# Designing a minibinder for an SMI1/KNR4 family protein

The target is an SMI1/KNR4 family protein from Pseudoteredinibacter, possibly a single domain of it.

Target sequence: MALNEDFEEVLEALQEIAERVPVPLDLPEHDDLVDIEEAILLPIPPIYRDFLLHASDLIIGSLEPATAADPSSHSYLADMAPEAWQRGLSRELLPICPCPEGYYAVNQDDEIVLWHFDGNTEEAAESIWHWARDIWANS

The starting binder has 63 residues, with two helices facing the target.

Starting sequence: NSSKDRKKIRKLRRKIIELKIAYLIYEANGGSNKSKRYFRRYLKGIIKYLARLLAIRRRRRRR

The predicted pose of the binder on its target:
């Protein structure tokens, strides 16, 4: 699936600021995402799937969003999601990135919220691509 | 299954060595603190995952 024009522009900007690394991370394939969906028993929303397929190999700032290519990674989504739920994140939310206060997570309307470990939830971004542009890129 | 686990363990051991070498070269060349922190955590994750696989394999062998 090709990215739409607006999200492609965000991806290009992220790639320009990403760290150069000695061992590049891998992007997942579609079958990797199927494996994750089977493990967590939830579909990954299409916009989040596009983010994982195109941007999850990037290292930017201090935030470390979920990845999907390597089950041994500390950031692997199929490990992150059960951990977040055990800590109190609603099962209706799928985490995208841990942070010191809690988790950024995607809801059923593809919006990003910040769920705090203290139980408070606040709006963070209109989509994961807006989150990546406005929050991840500046982290 | 035992054969698949053995291959996975071997691949993870190789990956650990490769990451350690790449990390040392990167550090020697003034690599960024952000990248160093990420790869340190990534390496710890792989080691933890490998330890989990070895523990599972030991439990199966006690059968």
């Amino acid at each position: 699936m090709a990215l739409n024009e607006d999200f492609e522009e965000v991806l290009e900007a992220l790639q320009e600021i990403a760290e150069r690394v000695p061992v590049p991370l891998d992007l997942p394939e579609h079958d990797d995402l199927v494996d994750i969906e089977e493990a967590i028993l939830l579909p990954i929303p299409p916009i989040y799937r596009d983010f994982l397929l195109h941007a999850s190999d990037l290292i930017i700032g201090s935030l470390e969003p979920a990845t999907a290519a390597d089950p041994s990674s500390h950031s692997y989504l199929a490990d992150m999601a059960p951990e977040a739920w055990q800590r109190g994140l609603s099962r209706e939310l799928l985490p995208i990135c841990p942070c010191p206060e809690g988790y950024y997570a995607v809801n059923q309307d593809d919006e990003i919220v910040l769920w705090h470990f203290d139980g408070n939830t606040e709006e963070a971004a209109e989509s994961i691509w807006h989150w990546a542009r406005d929050i991840w890129a500046n982290s | 299954n035992s054969s698949k686990d053995r291959k996975k363990i071997r691949k993870l051991r190789r990956k650990i060595i490769e990451l350690k070498i790449a990390y040392l070269i990167y550090e020697a060349n003034g690599g960024s603190n952000k990248s160093k922190r990420y790869f340190r955590r990534y390496l710890k994750g792989i080691i933890k995952y490998l330890a989990r696989l070895l523990a599972i394999r030991r439990r199966r062998r006690r059968r």

The target's site consists mostly of loops: Glu19 to Leu25, rich in valine and proline; Ile59 to Glu64; and Asp70 to His74. Asp79 sits on a helix at the edge.

Every structure and binding effect here is a computed best guess, and none has been measured. Mutations always refer to the binder, and each trial is compared with the baseline, the best design so far.

## 1. Tyr26Glu

What happens when an acid replaces Tyr26, a first-helix residue that rests on the target's Pro22 and hydrogen-bonds to its Arg20 backbone?

The variant underperforms badly in silico, yields no reliable pose and is dropped. The starting design probably depends on the ring's contacts, which glutamate cannot reproduce.

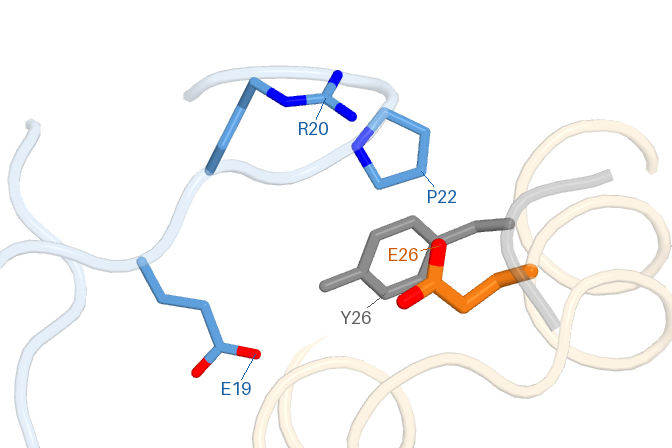
Tyr26Glu near the target's Glu19, Arg20 and Pro22, with the old side chain gray, the new one orange and target residues blue. The close-ups each come from a single predicted structure, whose polar contacts are dashed; the text follows the consensus of the predictions, so the two can differ.

## 2. Tyr38Phe/Phe39Leu/Arg41Asn

In the second helix, Tyr38 contacts the target's Leu25, Ile59, Glu64 and His74, Phe39 its Val21, Val23, Leu25 and Ile59, and Arg41 its Glu64 and His74. How do smaller side chains fare?

Together they are predicted to impair binding and are set aside. The placement becomes uncertain, and no single mutation can be blamed.

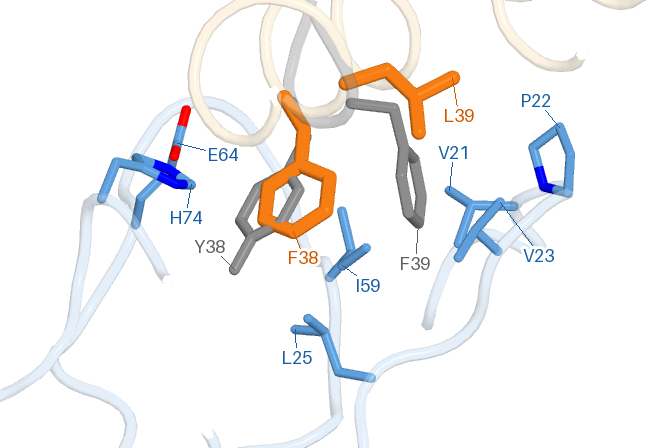
Tyr38Phe/Phe39Leu with the target's Val21, Val23, Leu25, Ile59 and His74.

## 3. Ser32Thr/Lys34Thr/Ile46Thr

Loop residue Ser32 hydrogen-bonds to the target's Glu19. In the second helix, Lys34 lies against target Glu19 and Gly61, while Ile46 grazes Ser72. What do threonines do here?

The modelled interface improves, and this becomes the baseline. Thr32 keeps its bond and adds packing, Thr34 keeps the same neighbours, and position 46 settles against Ser72 with a backbone-to-backbone hydrogen bond. Binder Arg37 gains a bond to the target's Gly61 backbone, while Tyr26 loses its bond to Arg20. Compact polar side chains may suit these loops, though the credit cannot be divided.

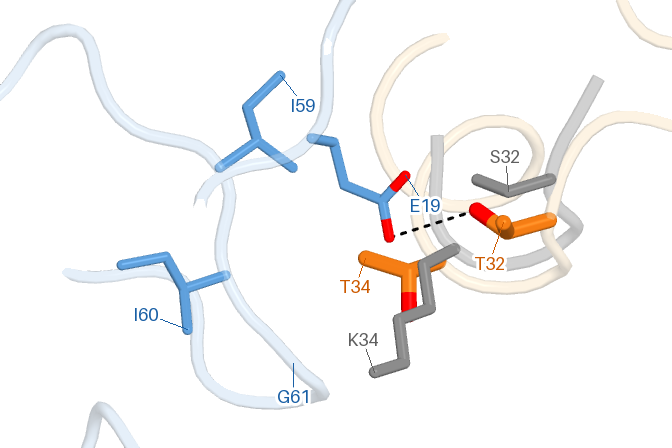
Ser32Thr/Lys34Thr beside the target's Glu19, Ile59, Ile60 and Gly61.

## 4. Arg41Tyr

Arg41 forms a salt bridge with the target's Glu64 and leans on its His74. How does an aromatic ring compare?

It is predicted to be very harmful, leaving no trustworthy pose, and the baseline stands. A rigid, bulky ring probably fits poorly here and cannot readily reach Glu64 with its hydroxyl.

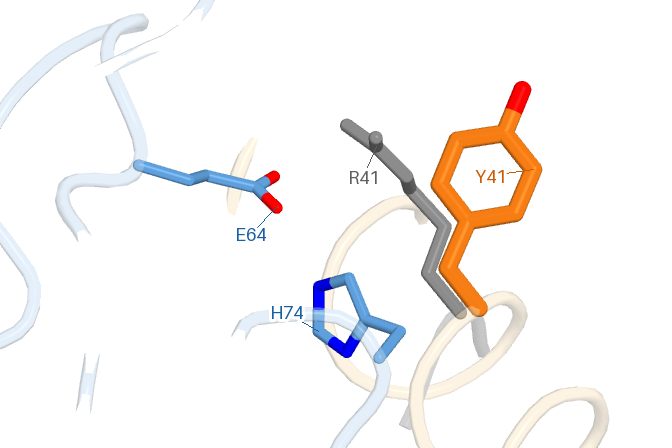
Arg41Tyr with the target's Glu64 and His74.

## 5. Lys15Ala/Thr32Ile/Arg41Ile

First-helix Lys15, loop Thr32 and Arg41 make polar bonds to the target's Asp70, Glu19 and Glu64, respectively. What if all become nonpolar?

The modelled interface deteriorates sharply, with no dependable placement, so the set is discarded. Leaving these acids without their partners is a plausible cause.

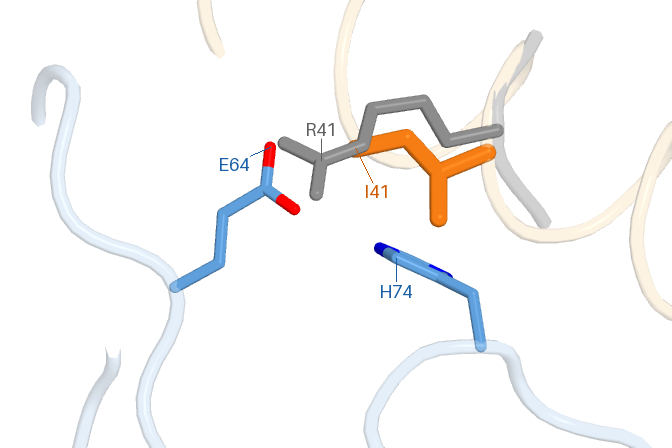
Arg41Ile laid onto the earlier design's pose, near the target's Glu64 and His74.

## 6. Lys15Tyr

What follows from exchanging only Lys15, the salt-bridge partner of the target's Asp70?

The variant underperforms in silico, and lysine stays. Tyr15 finds no lasting contact and the binder shifts, moving its Thr34 from the target's Glu19 and Gly61 to Ile59. The salt bridge probably helps hold the helices in register.

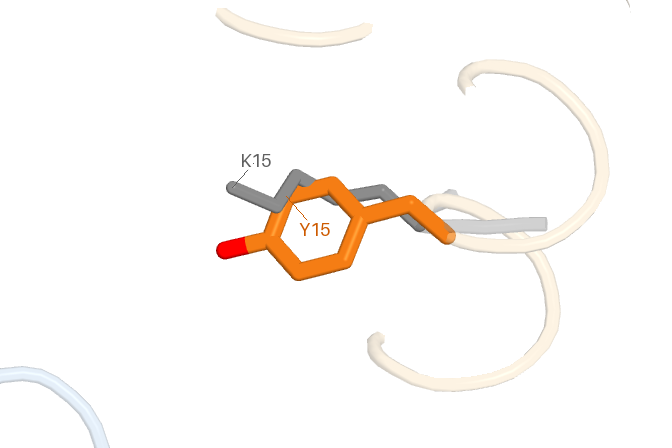
Lys15Tyr, with the old binder laid onto the new pose and no target residue close enough to draw.

## 7. Arg37Leu/Tyr38Ser/Thr46Ser

Along the second helix, Arg37 bonds to the target's Gly61 and Glu64, Tyr38 packs around its Leu25, Ile59 and His74, and Thr46 meets its Ser72. What does shrinking them do?

It is predicted to impair binding severely and is not kept. No credible pose emerges. Losing the ring and the arginine's bonds could both matter.

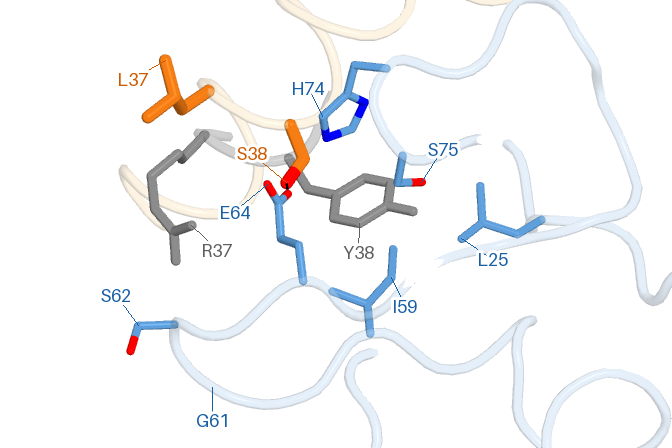
Arg37Leu/Tyr38Ser with the target's Leu25, Ile59, Gly61, Glu64 and His74.

## 8. Tyr38Phe

Tyr38 touches the target's Leu25, Ile59, Glu64 and His74. What does its hydroxyl contribute?

Removing it is predicted to be harmless but brings no gain, so tyrosine remains. Phe38 keeps the same contacts, suggesting that the ring does the work.

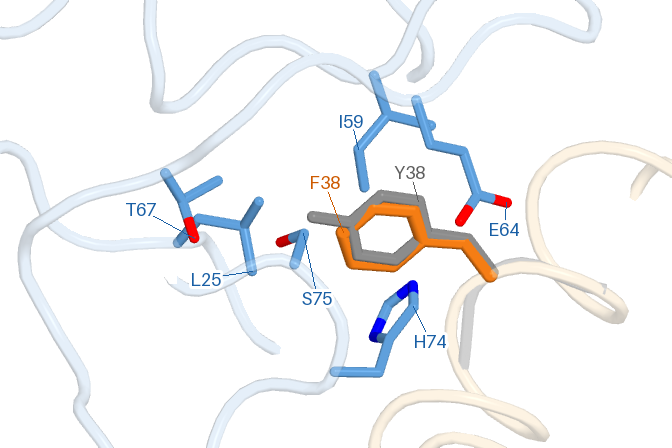
Tyr38Phe among the target's Leu25, Ile59, Glu64 and His74.

## 9. Tyr26His/Tyr38Phe/Phe39Tyr

Tyr26 now rests on the target's Val21 and Pro22, Tyr38 sits as before, and Phe39 covers target Val21, Val23 and Ile59. How do different rings perform?

The modelled interface deteriorates, and the baseline holds. His26 and Phe38 preserve their contacts. Tyr39 still touches Val21 but trades its other packing for a hydrogen bond to the Val23 backbone. A hydroxyl may be unwelcome on this greasy patch, although His26 could also contribute.

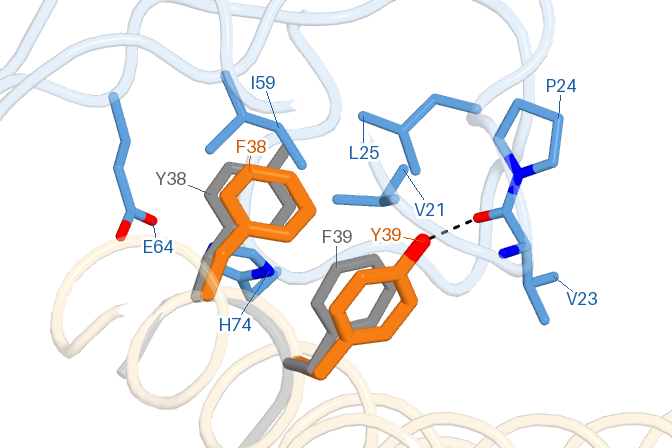
Tyr38Phe/Phe39Tyr with the target's Val21, Val23, Leu25, Ile59 and His74.

## 10. Leu12His/Arg37Asn/Arg41Asn

First-helix Leu12 brushes the target's Ser72, while Arg37 and Arg41 both form salt bridges with its Glu64. What is the effect of neutral polar replacements?

The combination underperforms in silico and is dropped. His12 stays marginal, Asn37 loses touch with the target, including the Gly61 backbone, and Asn41 keeps only target His74. Neither asparagine bonds to Glu64, which may explain the decline.

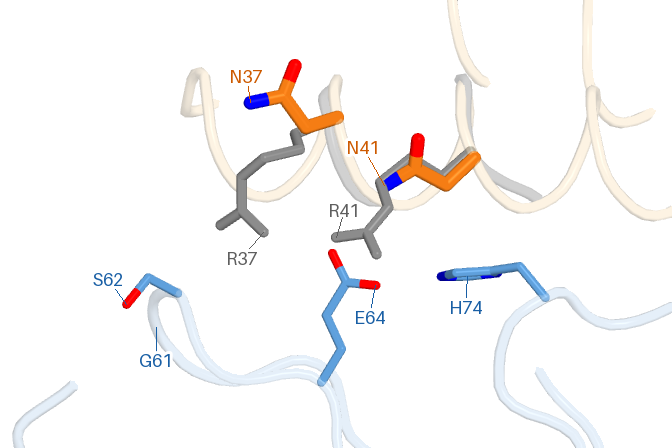
Arg37Asn/Arg41Asn near the target's Gly61, Ser62, Glu64 and His74.

## 11. Arg41Lys

How does another positive side chain compare with Arg41 against the target's Glu64 and His74?

Predicted binding is essentially unchanged, and the baseline is retained. Lys41 keeps the salt bridge and packing, although binder Arg37 loses its bonds to target Gly61 and Glu64. Either flexible base seems adequate here.

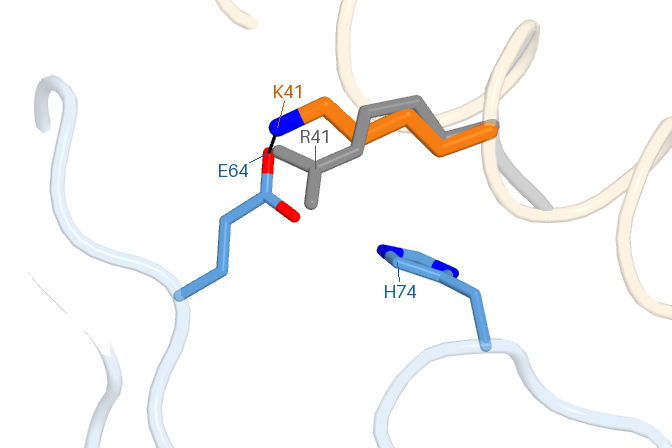
Arg41Lys with the target's Glu64 and His74.

## 12. Glu18Asp/Tyr42Asp/Tyr49Ala

First-helix Glu18 skims the target's Val23. In the second helix, Tyr42 packs against target Leu25, Asp70 and Ser73 and hydrogen-bonds to Asp70, while Tyr49 covers Pro71 and Ser72. What if all are shortened?

The variant falls far below the baseline in silico, lacks a convincing pose and is rejected. Both rings are gone, and Asp42 would bring negative charge near the target's Asp70; either could be costly.

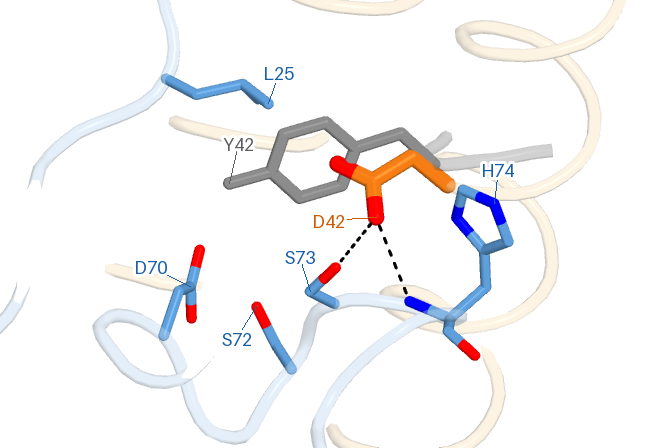
Tyr42Asp near the target's Leu25, Asp70, Ser73 and His74.

## 13. Thr32Lys/Arg37His/Tyr42Gln

Thr32 bonds to the target's Glu19, Arg37 to its Gly61 and Glu64, and Tyr42 to its Asp70. How do other hydrogen-bond donors fare?

They are predicted to be strongly harmful as a set and are not adopted. The pose is unresolved. Both sets that remove Tyr42 fare badly, hinting that its ring matters, but neither isolates it.

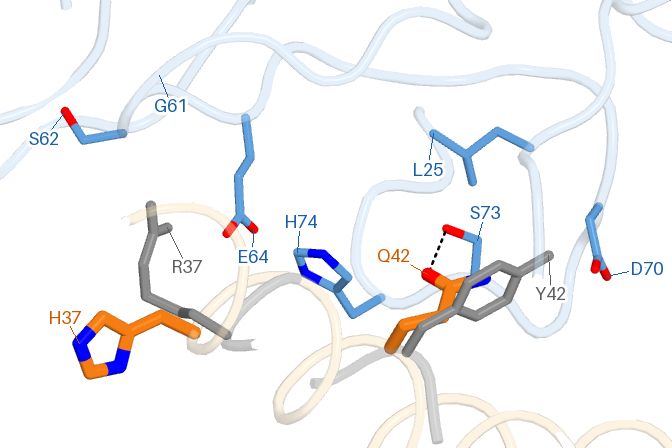
Arg37His/Tyr42Gln with the target's Leu25, Gly61, Glu64, Asp70 and His74.

## 14. Phe39Leu

Phe39 lies on the target's Val21, Val23 and Ile59. What does leucine do on its own?

It outperforms the baseline in silico and takes its place. Leu39 packs against target Pro22 instead. The binder's Ala22 also meets Pro22, its Leu19 reaches Val23 and its Lys15 bonds to Ser72, while a few other contacts lapse. A smaller nonpolar side chain may let the helices seat better on this loop.

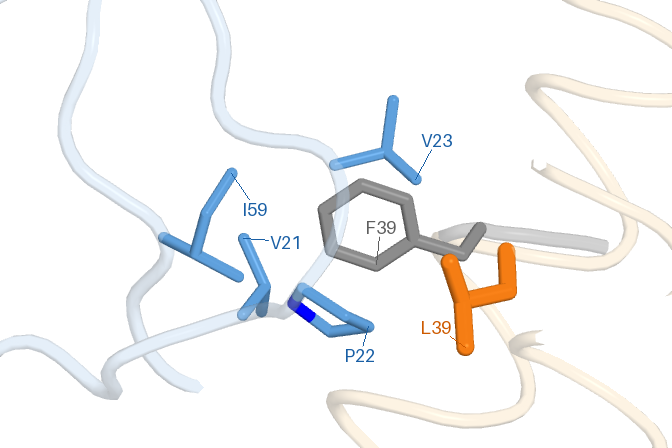
Phe39Leu with the target's Val21, Pro22, Val23 and Ile59.

## 15. Arg41Asn

With Leu39 in place, what happens when asparagine alone replaces Arg41, still paired with the target's Glu64 and touching its His74?

The mutation is predicted to improve binding and joins the baseline. Asn41 hydrogen-bonds to Glu64 and keeps His74. Binder Tyr38 gains a bond to the target's Leu25 backbone, while Lys15 loses its bond to Ser72. A neutral polar partner apparently suffices for Glu64. Trials 2 and 10 also contained Asn41, so its value seems to depend on the surrounding residues.

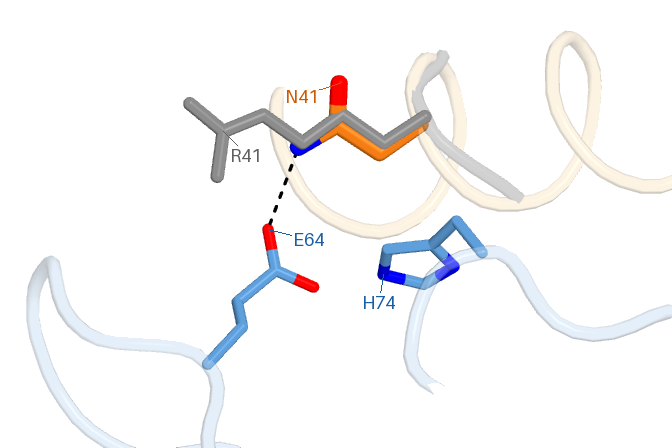
Arg41Asn beside the target's Glu64 and His74.

## 16. Asn1Ser/Tyr26Glu/Ser35Val

Terminal Asn1 has no regular target contact, Tyr26 rests on the target's Pro22, and second-helix Ser35 hydrogen-bonds to its Glu19. How does this combination perform?

The modelled interface improves, giving a new baseline. Ser1 stays uninvolved and Glu26 only grazes Pro22. Val35 packs against target Glu19 and Val21, binder Thr34 takes up a bond to Glu19, and Leu39 reaches target Val23. This added packing may make Tyr26 dispensable, unlike in trial 1, though no mutation is isolated.

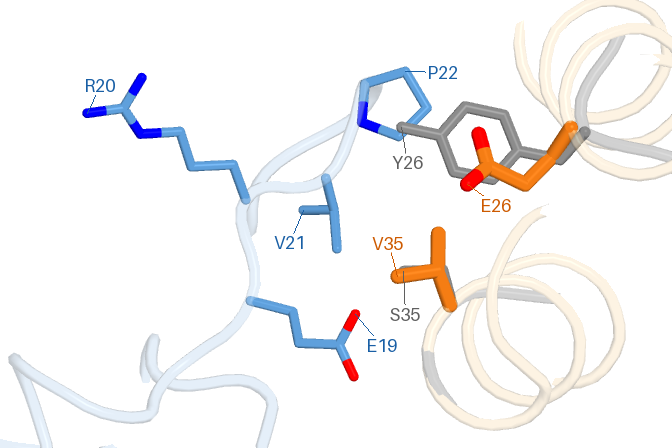
Tyr26Glu/Ser35Val with the target's Glu19, Arg20, Val21 and Pro22.

## 17. Ile17Val/Glu18Ile/Lys20Gln

In the first helix, Glu18 now packs against the target's Val23, while Ile17 and Lys20 make no sustained target contact. What does changing them do?

The set is predicted to be neutral and is left out. Ile18 only brushes Val23 and the others stay clear, so these positions probably contribute little.

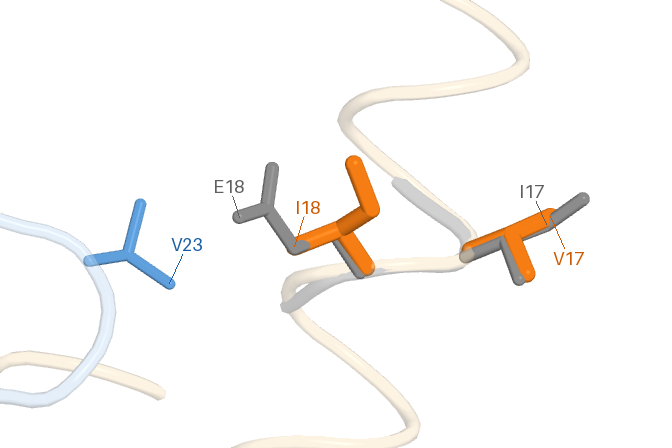
Ile17Val/Glu18Ile with the target's Val23.

## 18. Gly31Ser

Gly31 sits in the connecting loop without a stable target contact. What does adding a side chain do?

The variant ties with the baseline in silico, and glycine stays. Ser31 makes no contact either, which may explain the tie. Binder Glu26 packs against target Pro22 and Tyr38 bonds to the Leu25 backbone, without evident benefit.

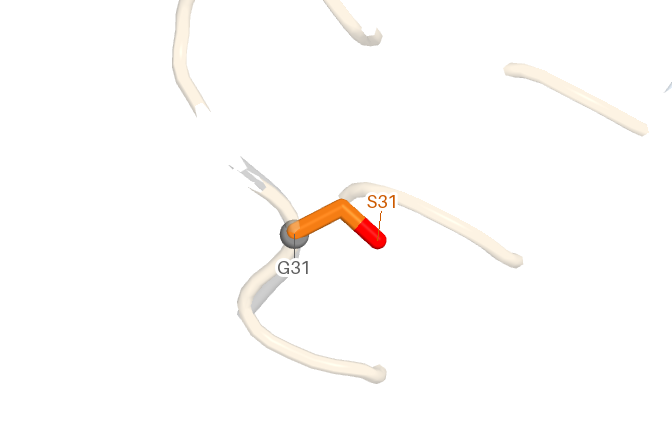
Gly31Ser, with no target residue close enough to draw.

## The resulting design

The best design comes from trial 16 and carries Asn1Ser/Tyr26Glu/Ser32Thr/Lys34Thr/Ser35Val/Phe39Leu/Arg41Asn/Ile46Thr. It far outperforms the start in silico, with a confidently predicted interface.

Final sequence: SSSKDRKKIRKLRRKIIELKIAYLIEEANGGTNTVKRYLRNYLKGTIKYLARLLAIRRRRRRR

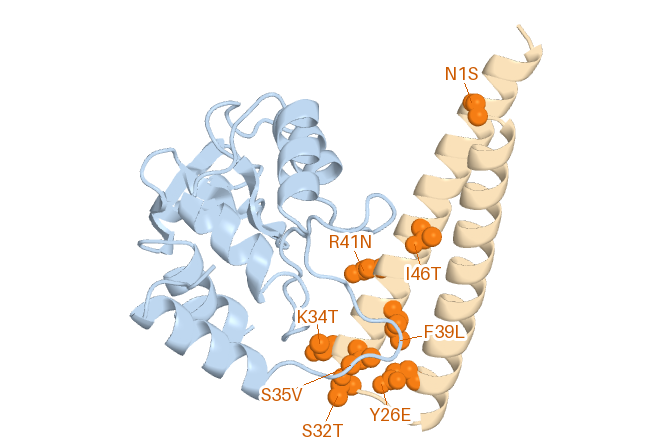
The final complex, with the target pale blue, the binder pale orange and side chains that differ from the start as orange spheres.

## What this target wants

The predictions favor a second helix that lays nonpolar side chains along the target's Val21 to Leu25 stretch. Binder position 38 suits an aromatic ring, and position 39 prefers leucine to phenylalanine. Val35 adds packing, as do Leu19 and Ala22 from the first helix. The binder's Tyr42 and Tyr49 cover the target's Asp70 to His74 loop and appear worth keeping, although neither was changed alone.

Around this core, the models favor polar partners for the target's acids: Lys15 for Asp70, Thr32 and Thr34 for Glu19, and Asn41 for Glu64, with arginine or lysine also workable at 41. Binder Arg37 and Thr46 bond to the target's backbone at Gly61 and Ser72, and Arg52 pairs with its Asp79.

The predictions argue against tyrosine at binder positions 15 and 41, stripping the acids of their partners, and replacing the second helix's tyrosines with small residues. Context matters too: Tyr26Glu is predicted to be very harmful in the starting design, yet is tolerated once the surrounding interface has changed.